Reshaping a minibinder against a Flavihumibacter DUF3630 protein

The binder covers a surface made mostly of strands, with acidic residues and an exposed tyrosine in the adjoining loops. It belongs to a DUF3630 domain-containing protein from Flavihumibacter. All structures and effects described here come from models, and none has been checked at the bench.

Target sequence: MCPVLHTHDGFTEAVIDEDGGLKRFYEVANLLAEELKIRFINKLDDFDSLIWDFSYKGHPLSLHYNIYTGICLYPKQAQKAIAKENKAVAEVASFLESKLWVNTARKYIS

Starting binder: NIDEKEVISILKGLKPGKNDKPVFRKIYRLARSMKKIEEVISILKEQLAKETDPEKAEVLRRFIRFFEFTLRMRRRNQ

Here is the predicted structure of the unmutated complex.
């Protein structure tokens, strides 16, 4: 449920929902568009995957859905990712965590 | 570097149509960098060439397609 961050060779990937399906991908994309005012570009659809690119605070990121891995987020230019881009991934992942699992938070906030 | 024996061991547990997703996830967790993805593609293609079960072969082709697509996308603007 909580996003899980993995860093390999300076490249950070956030697993937003490893069991998420296509409907969940669109929910995540809509949250980013509506709440963070993100505009998706280079929408690539392959048989098993969706990869929608966007910019967050000037950093190019990709939202990725695959039937096996679910929904993840990572820097578009993974080979040359820098600390600022990895931080941007973590910030977007943290935002999504706060929105995607808030359905029960109302009762325990006090 | 990817551990080829570990990837092959994971694939030996593949039961087509029954555990495709958890098997894929184990391999994917080993191959998060572009270099490791290239190595996994090579290993999967070698295993596909030896595979005689058409159902397992189809799953291997799907795994290869995922990694090749991911690699192509991560190389954009590189």
């Amino acid at each position: 449920m909580c996003p899980v961050l993995h860093t390999h060779d300076g490249f950070t990937e956030a697993v937003i929902d490893e069991d998420g399906g296509l409907k969940r991908f669109y929910e995540v994309a809509n949250l980013l568009a509506e709440e963070l005012k993100i505009r998706f570009i280079n929408k690539l659809d392959d048989f098993d995957s969706l990869i929608w690119d966007f910019s967050y605070k000037g950093h190019p990121l990709s939202l990725h859905y695959n039937i096996y891995t679910g929904i993840c987020l990572y820097p578009k230019q993974a080979q040359k990712a820098i600390a600022k881009e990895n931080k941007a991934v973590a910030e977007v992942a943290s935002f999504l965590e706060s929105k995607l699992w808030v359905n029960t938070a109302r009762k325990y906030i006090s | 570097n990817i551990d080829e024996k570990e990837v092959i061991s994971i694939l030996k547990g593949l039961k087509p149509g029954k555990n495709d997703k958890p098997v894929f996830r184990k391999i994917y967790r080993l191959a998060r960098s572009m270099k490791k993805i290239e190595e996994v593609i090579s290993i999967l293609k070698e295993q596909l060439a030896k595979e005689t079960d058409p159902e397992k072969a189809e799953v291997l082709r799907r795994f290869i397609r995922f990694f090749e697509f991911t690699l192509r996308m991560r190389r954009r603007n590189q």

The 78-residue binder uses mainly helices 2 and 4. Its Phe24, Phe63 and Phe66 gather around the target's Tyr68 and Thr69, its Phe69 and Met73 rest on target Ile51, and its arginines pair with target carboxylates. Each mutant is made from the best design so far, the incumbent, and compared with it.

1. F24Y with R32S is predicted to be a large improvement on the starting binder. On helix 2, Tyr24 keeps the phenylalanine's packing against target Tyr68 and Thr69. In the following loop, Ser32 gives up the arginine's contact with target His6 and salt bridge to Glu13, but still touches His8. Binder Arg29 now reaches His6, perhaps using the vacated room. Both mutations are kept, and their shares cannot be separated.

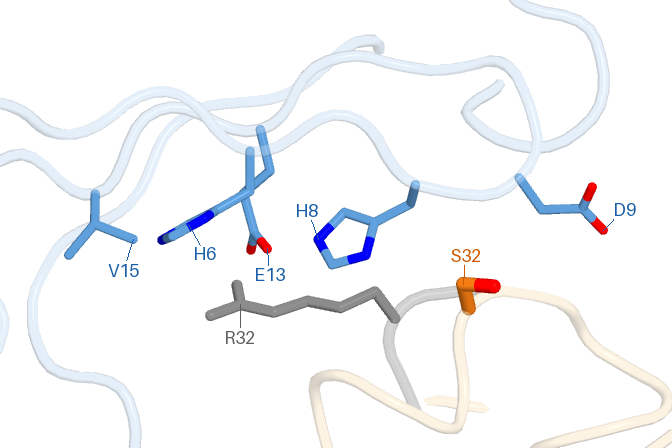
R32S beside target His6, His8, Asp9 and Glu13, with the old side chain gray, the new one orange and target residues blue. Each close-up shows one of several predicted models, with close polar atoms joined by dashes; some don't hold up in repeat predictions, and the text doesn't count them.

2. By the model's reckoning, R62K with R74H binds more strongly than the incumbent. On helix 4, Lys62 lies against target Tyr68 without the arginine's hydrogen bond, while His74 leaves target Ala78 and grazes Lys76. The gain may come from a shift in pose, in which binder Tyr24 hydrogen-bonds to target Asn66, and binder Lys21 and Arg29 pair with Asp19 and Glu13. Both mutations carry forward.

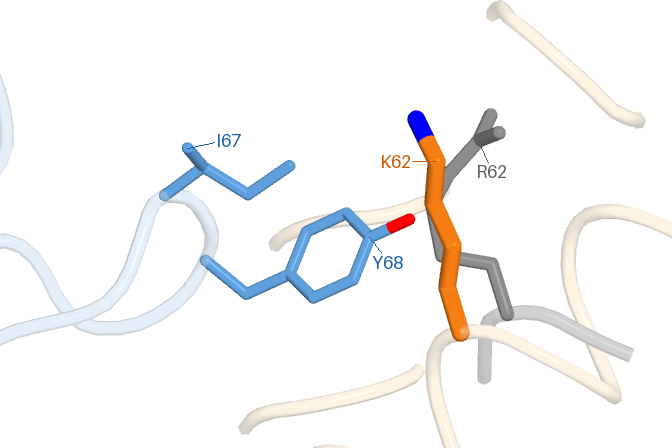
R62K with target Ile67 and Tyr68.

3. With M34D and R72K, affinity will probably fall sharply. Neither residue at position 34, on helix 3, touches the target consistently. On helix 4, Lys72 loses the arginine's packing on target Leu44, and binder Tyr24 loses its hydrogen bond. These losses may contribute, but the incumbent stays without either mutation being singled out.

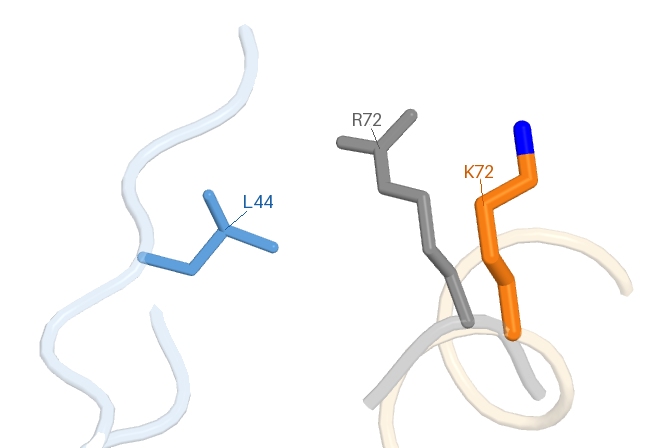
R72K with target Leu44.

4. In silico, K21Y with F66Y should greatly lower affinity. The model cannot place this mutant reliably. In the incumbent, Lys21 pairs with target Asp19 and touches Tyr68, while Phe66 sits against Asp48, Ser49 and the stretch from Asn66 to Tyr68. Removing the charge or crowding that site with a hydroxyl could each be costly.

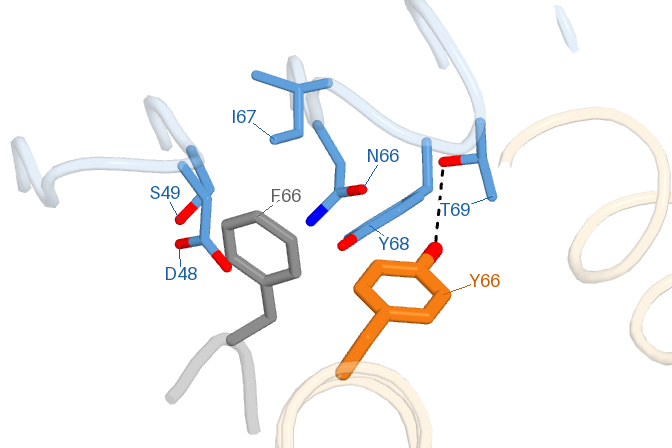
F66Y with target Asp48, Ser49 and Asn66 through Thr69.

5. F69Y with R76E is a large predicted step back, again without a dependable pose. Binder Phe69 had covered target Leu44 to Asp46 and Ser49 to Ile51, and binder Arg76 had hydrogen-bonded to the Lys43 backbone. Glutamate cannot donate that bond and brings negative charge to an already acidic surface.

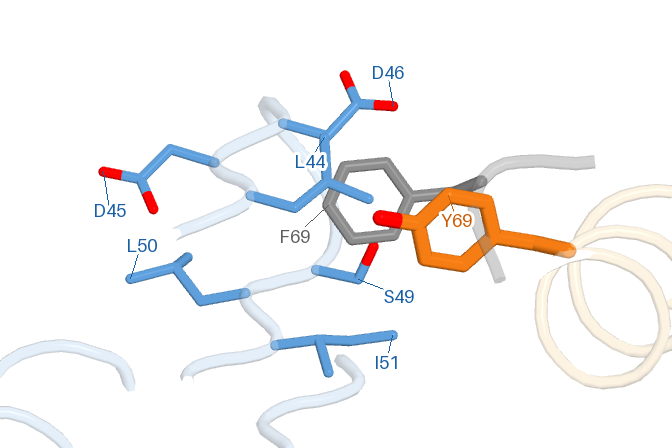
F69Y with target Leu44 to Asp46 and Ser49 to Ile51.

6. The model rates R25K with F66L a much weaker binder. Arg25, on helix 2, engaged both target Glu13 and the Thr69 backbone; lysine pairs with Glu18 instead. Leu66 keeps most of the ring's neighbors but loses target Ser49. Conservative as both look, lysine lacks arginine's capacity to bridge several partners, which may matter here.

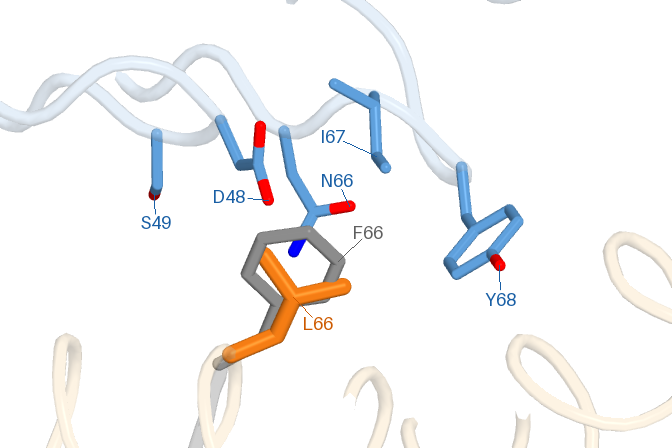
F66L with target Asp48, Ser49 and Asn66 through Tyr68.

7. Given S33E and K36E, expect a steep drop in affinity. Loop residue Ser33 rested on target Gln79, whereas Glu33 only brushes Asp9. Position 36, on helix 3, has no lasting contact either way. The pose moves, breaking the salt bridges of binder Lys21 and Arg29, possibly because the added negative charge is repelled.

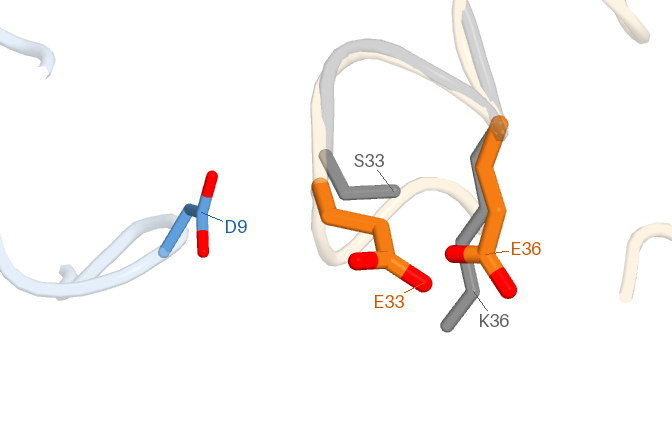
S33E and K36E with target Asp9, the old binder overlaid on the new pose.

8. K36P with F69W should, by calculation, weaken binding greatly. Despite its size, Trp69 covers less of the target, retaining Asp46, Ser49 and Ile51 but losing Leu44, Asp45 and Leu50. Pro36 stays clear of the target, like the lysine, but could disturb helix 3.

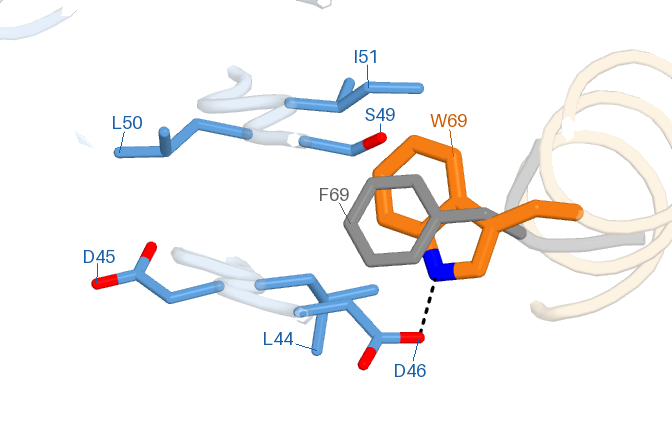
F69W with target Leu44 to Asp46 and Ser49 to Ile51.

9. K36Y with F69H comes out as a predicted regression. In a shifted pose, Tyr36 gains a hydrogen bond to target Asp9 and His69 one to Asp46. The histidine gives up the rest of the phenylalanine's footprint, however, and the polar gains apparently do not repay that packing.

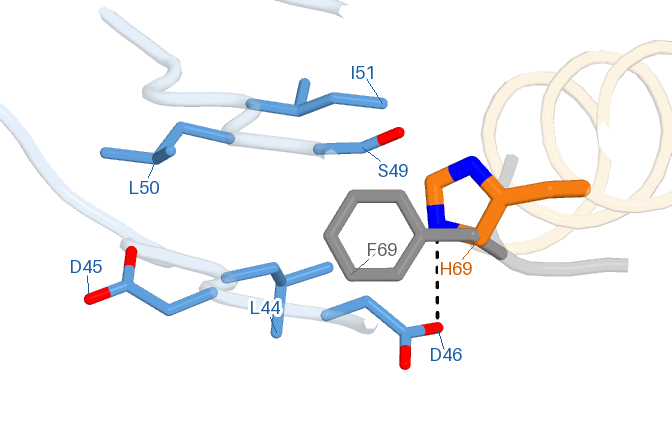
F69H with target Leu44 to Asp46 and Ser49 to Ile51.

10. As modelled, R25Y with F66Q is far weaker than the incumbent. No credible pose emerges, so the new contacts are unknown. Tyrosine cannot reproduce Arg25's salt bridge to target Glu13, and glutamine removes the ring beside target Tyr68; either might be responsible.

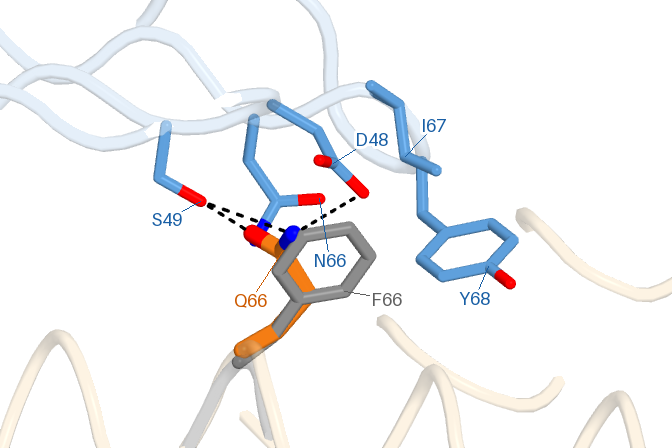
F66Q with target Asp48, Ser49 and Asn66 through Tyr68.

11. With F69Y and R72Y, affinity is likely to decrease sharply. Both original side chains leaned on target Leu44, and the mutant has no settled placement. Tyr69 has now fared badly with different partners, suggesting, without proving, that its hydroxyl fits poorly.

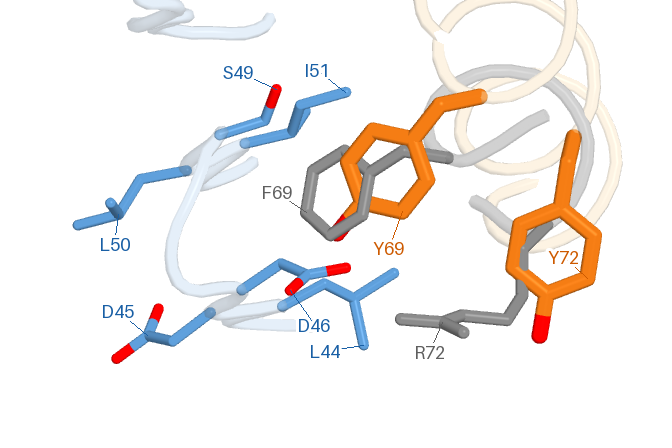
F69Y and R72Y with target Leu44 to Asp46 and Ser49 to Ile51.

12. In silico, S33V with F66K should cut affinity severely. Val33 trades target Gln79 for Phe11, Glu13 and Tyr74. Lys66 forms a salt bridge with Asp48 and still touches Tyr68, but leaves target Ser49, Asn66 and Ile67. Binder Lys62 also loses Tyr68, so the new charge pair may come at the expense of surrounding fit.

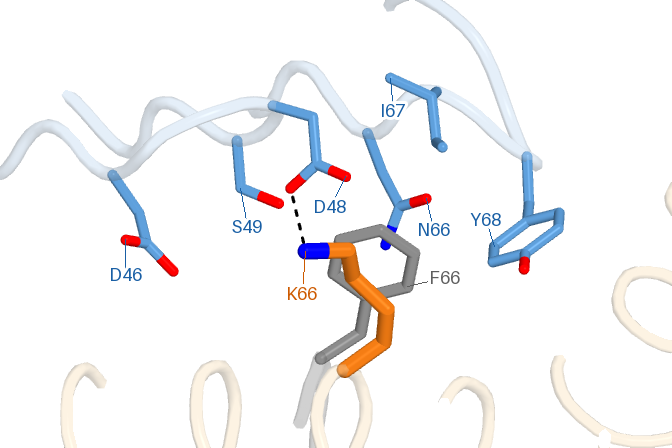
F66K with target Asp46, Asp48, Ser49 and Asn66 through Tyr68.

13. M34D with F66N is a predicted improvement on the incumbent. Binder Asn66 replaces broad ring packing with hydrogen bonds to target Asp48 and Asn66, while still touching Tyr68. The pose shifts, and Asp34, where methionine had no stable contact, hydrogen-bonds to target His8 and Gln79 and, through its backbone, to His8 and Asp9. Binder Ser32 adds a backbone bond to Asp9. This network seems to outweigh the like charges of Asp34 and Asp9. Both mutations are kept; M34D fared badly alongside R72K, so its value may depend on context.

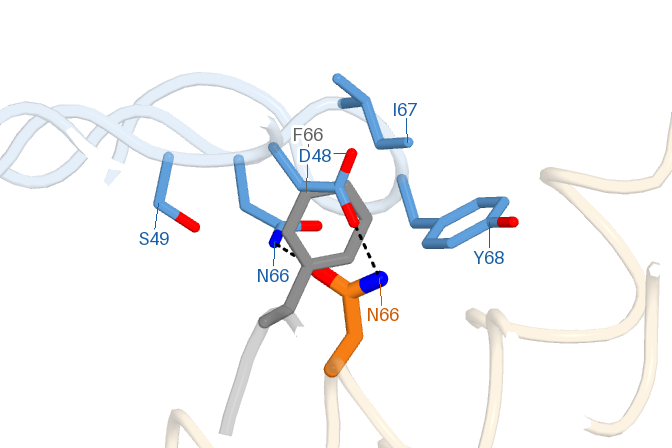
F66N with target Asp48, Ser49 and Asn66 through Tyr68.

14. By the model's reckoning, P22E with K56V is weaker than the new incumbent. Neither position, on helices 2 and 4 respectively, holds a target contact before or after. Binder Lys21 loses its hydrogen bond to the target's Ile67 backbone, but the contacts do not reveal why.

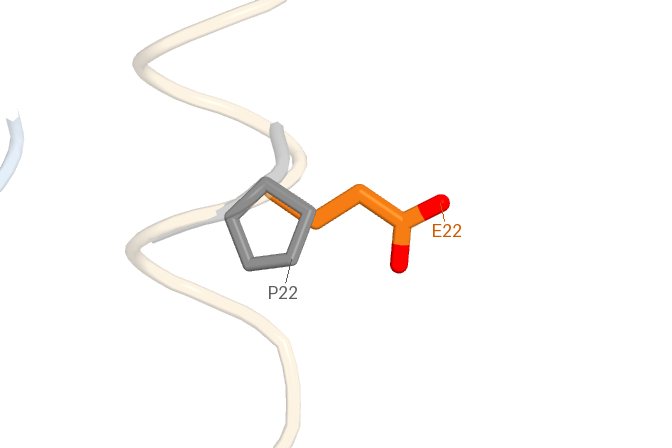
P22E, with no target residue near enough to draw.

15. With I27L and A49E, affinity will probably decrease. Old and new side chains, on helices 2 and 3, all lack persistent target contacts. Binder Lys21 and Ser32 lose their bonds to the target backbone, so the effect may be indirect, through the binder's own packing.

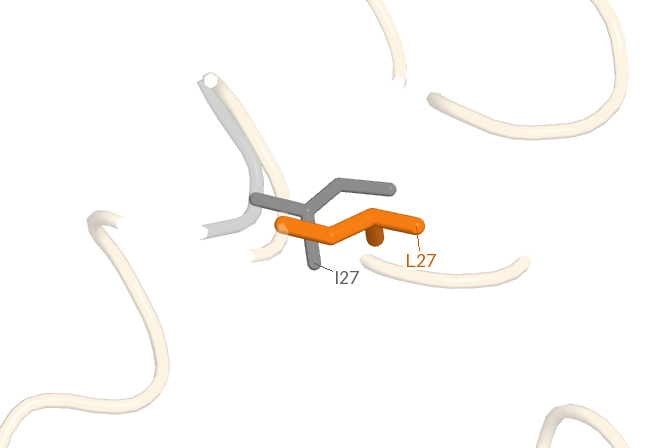
I27L, with no target residue near enough to draw.

16. D20T with S33R should lower affinity in silico. Thr20 only skims target Tyr68, as the aspartate did. Arg33 turns the serine's glancing contacts into packing and hydrogen bonds with the backbone of target Asp9 and Gln79. Yet binder Ser32 swaps its backbone-to-backbone bond for another link to Asp9, and His74 leaves target Phe11, which may cancel the gain.

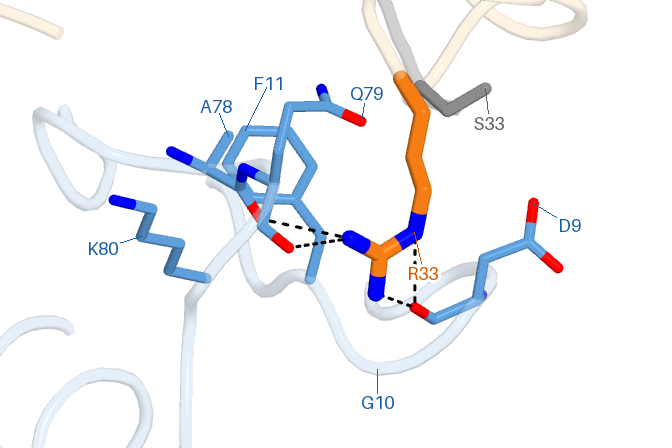
S33R with target Asp9, Phe11, Ala78 and Gln79, the old binder overlaid on the new pose.

The best design is mutant 13, carrying F24Y, R32S, M34D, R62K, F66N and R74H. Its interface is modelled with confidence, and it is predicted to bind far better than the start.

Final binder: NIDEKEVISILKGLKPGKNDKPVYRKIYRLASSDKKIEEVISILKEQLAKETDPEKAEVLRKFIRNFEFTLRMHRRNQ

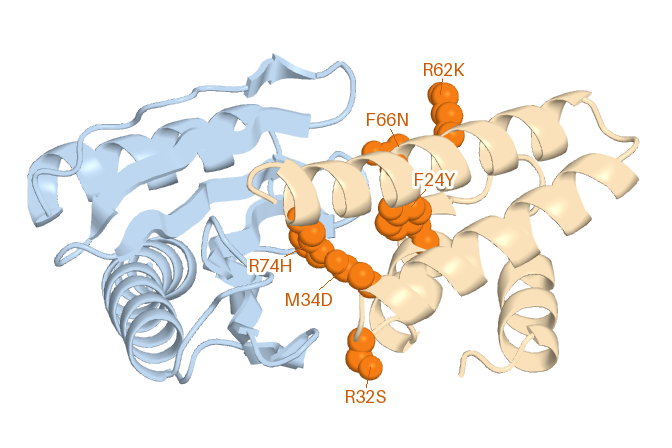
The final complex, target pale blue and binder pale orange, with side chains that differ from the start as orange spheres.

For this target, the predictions favor aromatic packing bordered by polar contacts, though paired mutations make each preference an inference. On the binder, Tyr24, Tyr28 and Phe63 cover target Tyr68 and Thr69, while Phe69 and Met73 cover the Ile51 patch and His74 meets His8, Phe11 and Ala78. Arginines at 25, 29, 65 and 76 answer target Asp19, Glu13, Asp48 and Asp53, and Lys21 holds the Ile67 backbone. Short polar side chains suit binder positions 32, 34 and 66, with Asp34 and Asn66 supported only as a pair.

The models argue against replacing binder Phe69 or Arg25, placing Tyr, Leu, Gln or Lys at 66, enlarging Ser33, or adding glutamate at 36 or 76. Positions off the interface also warrant care, since mutations there can lower predicted affinity.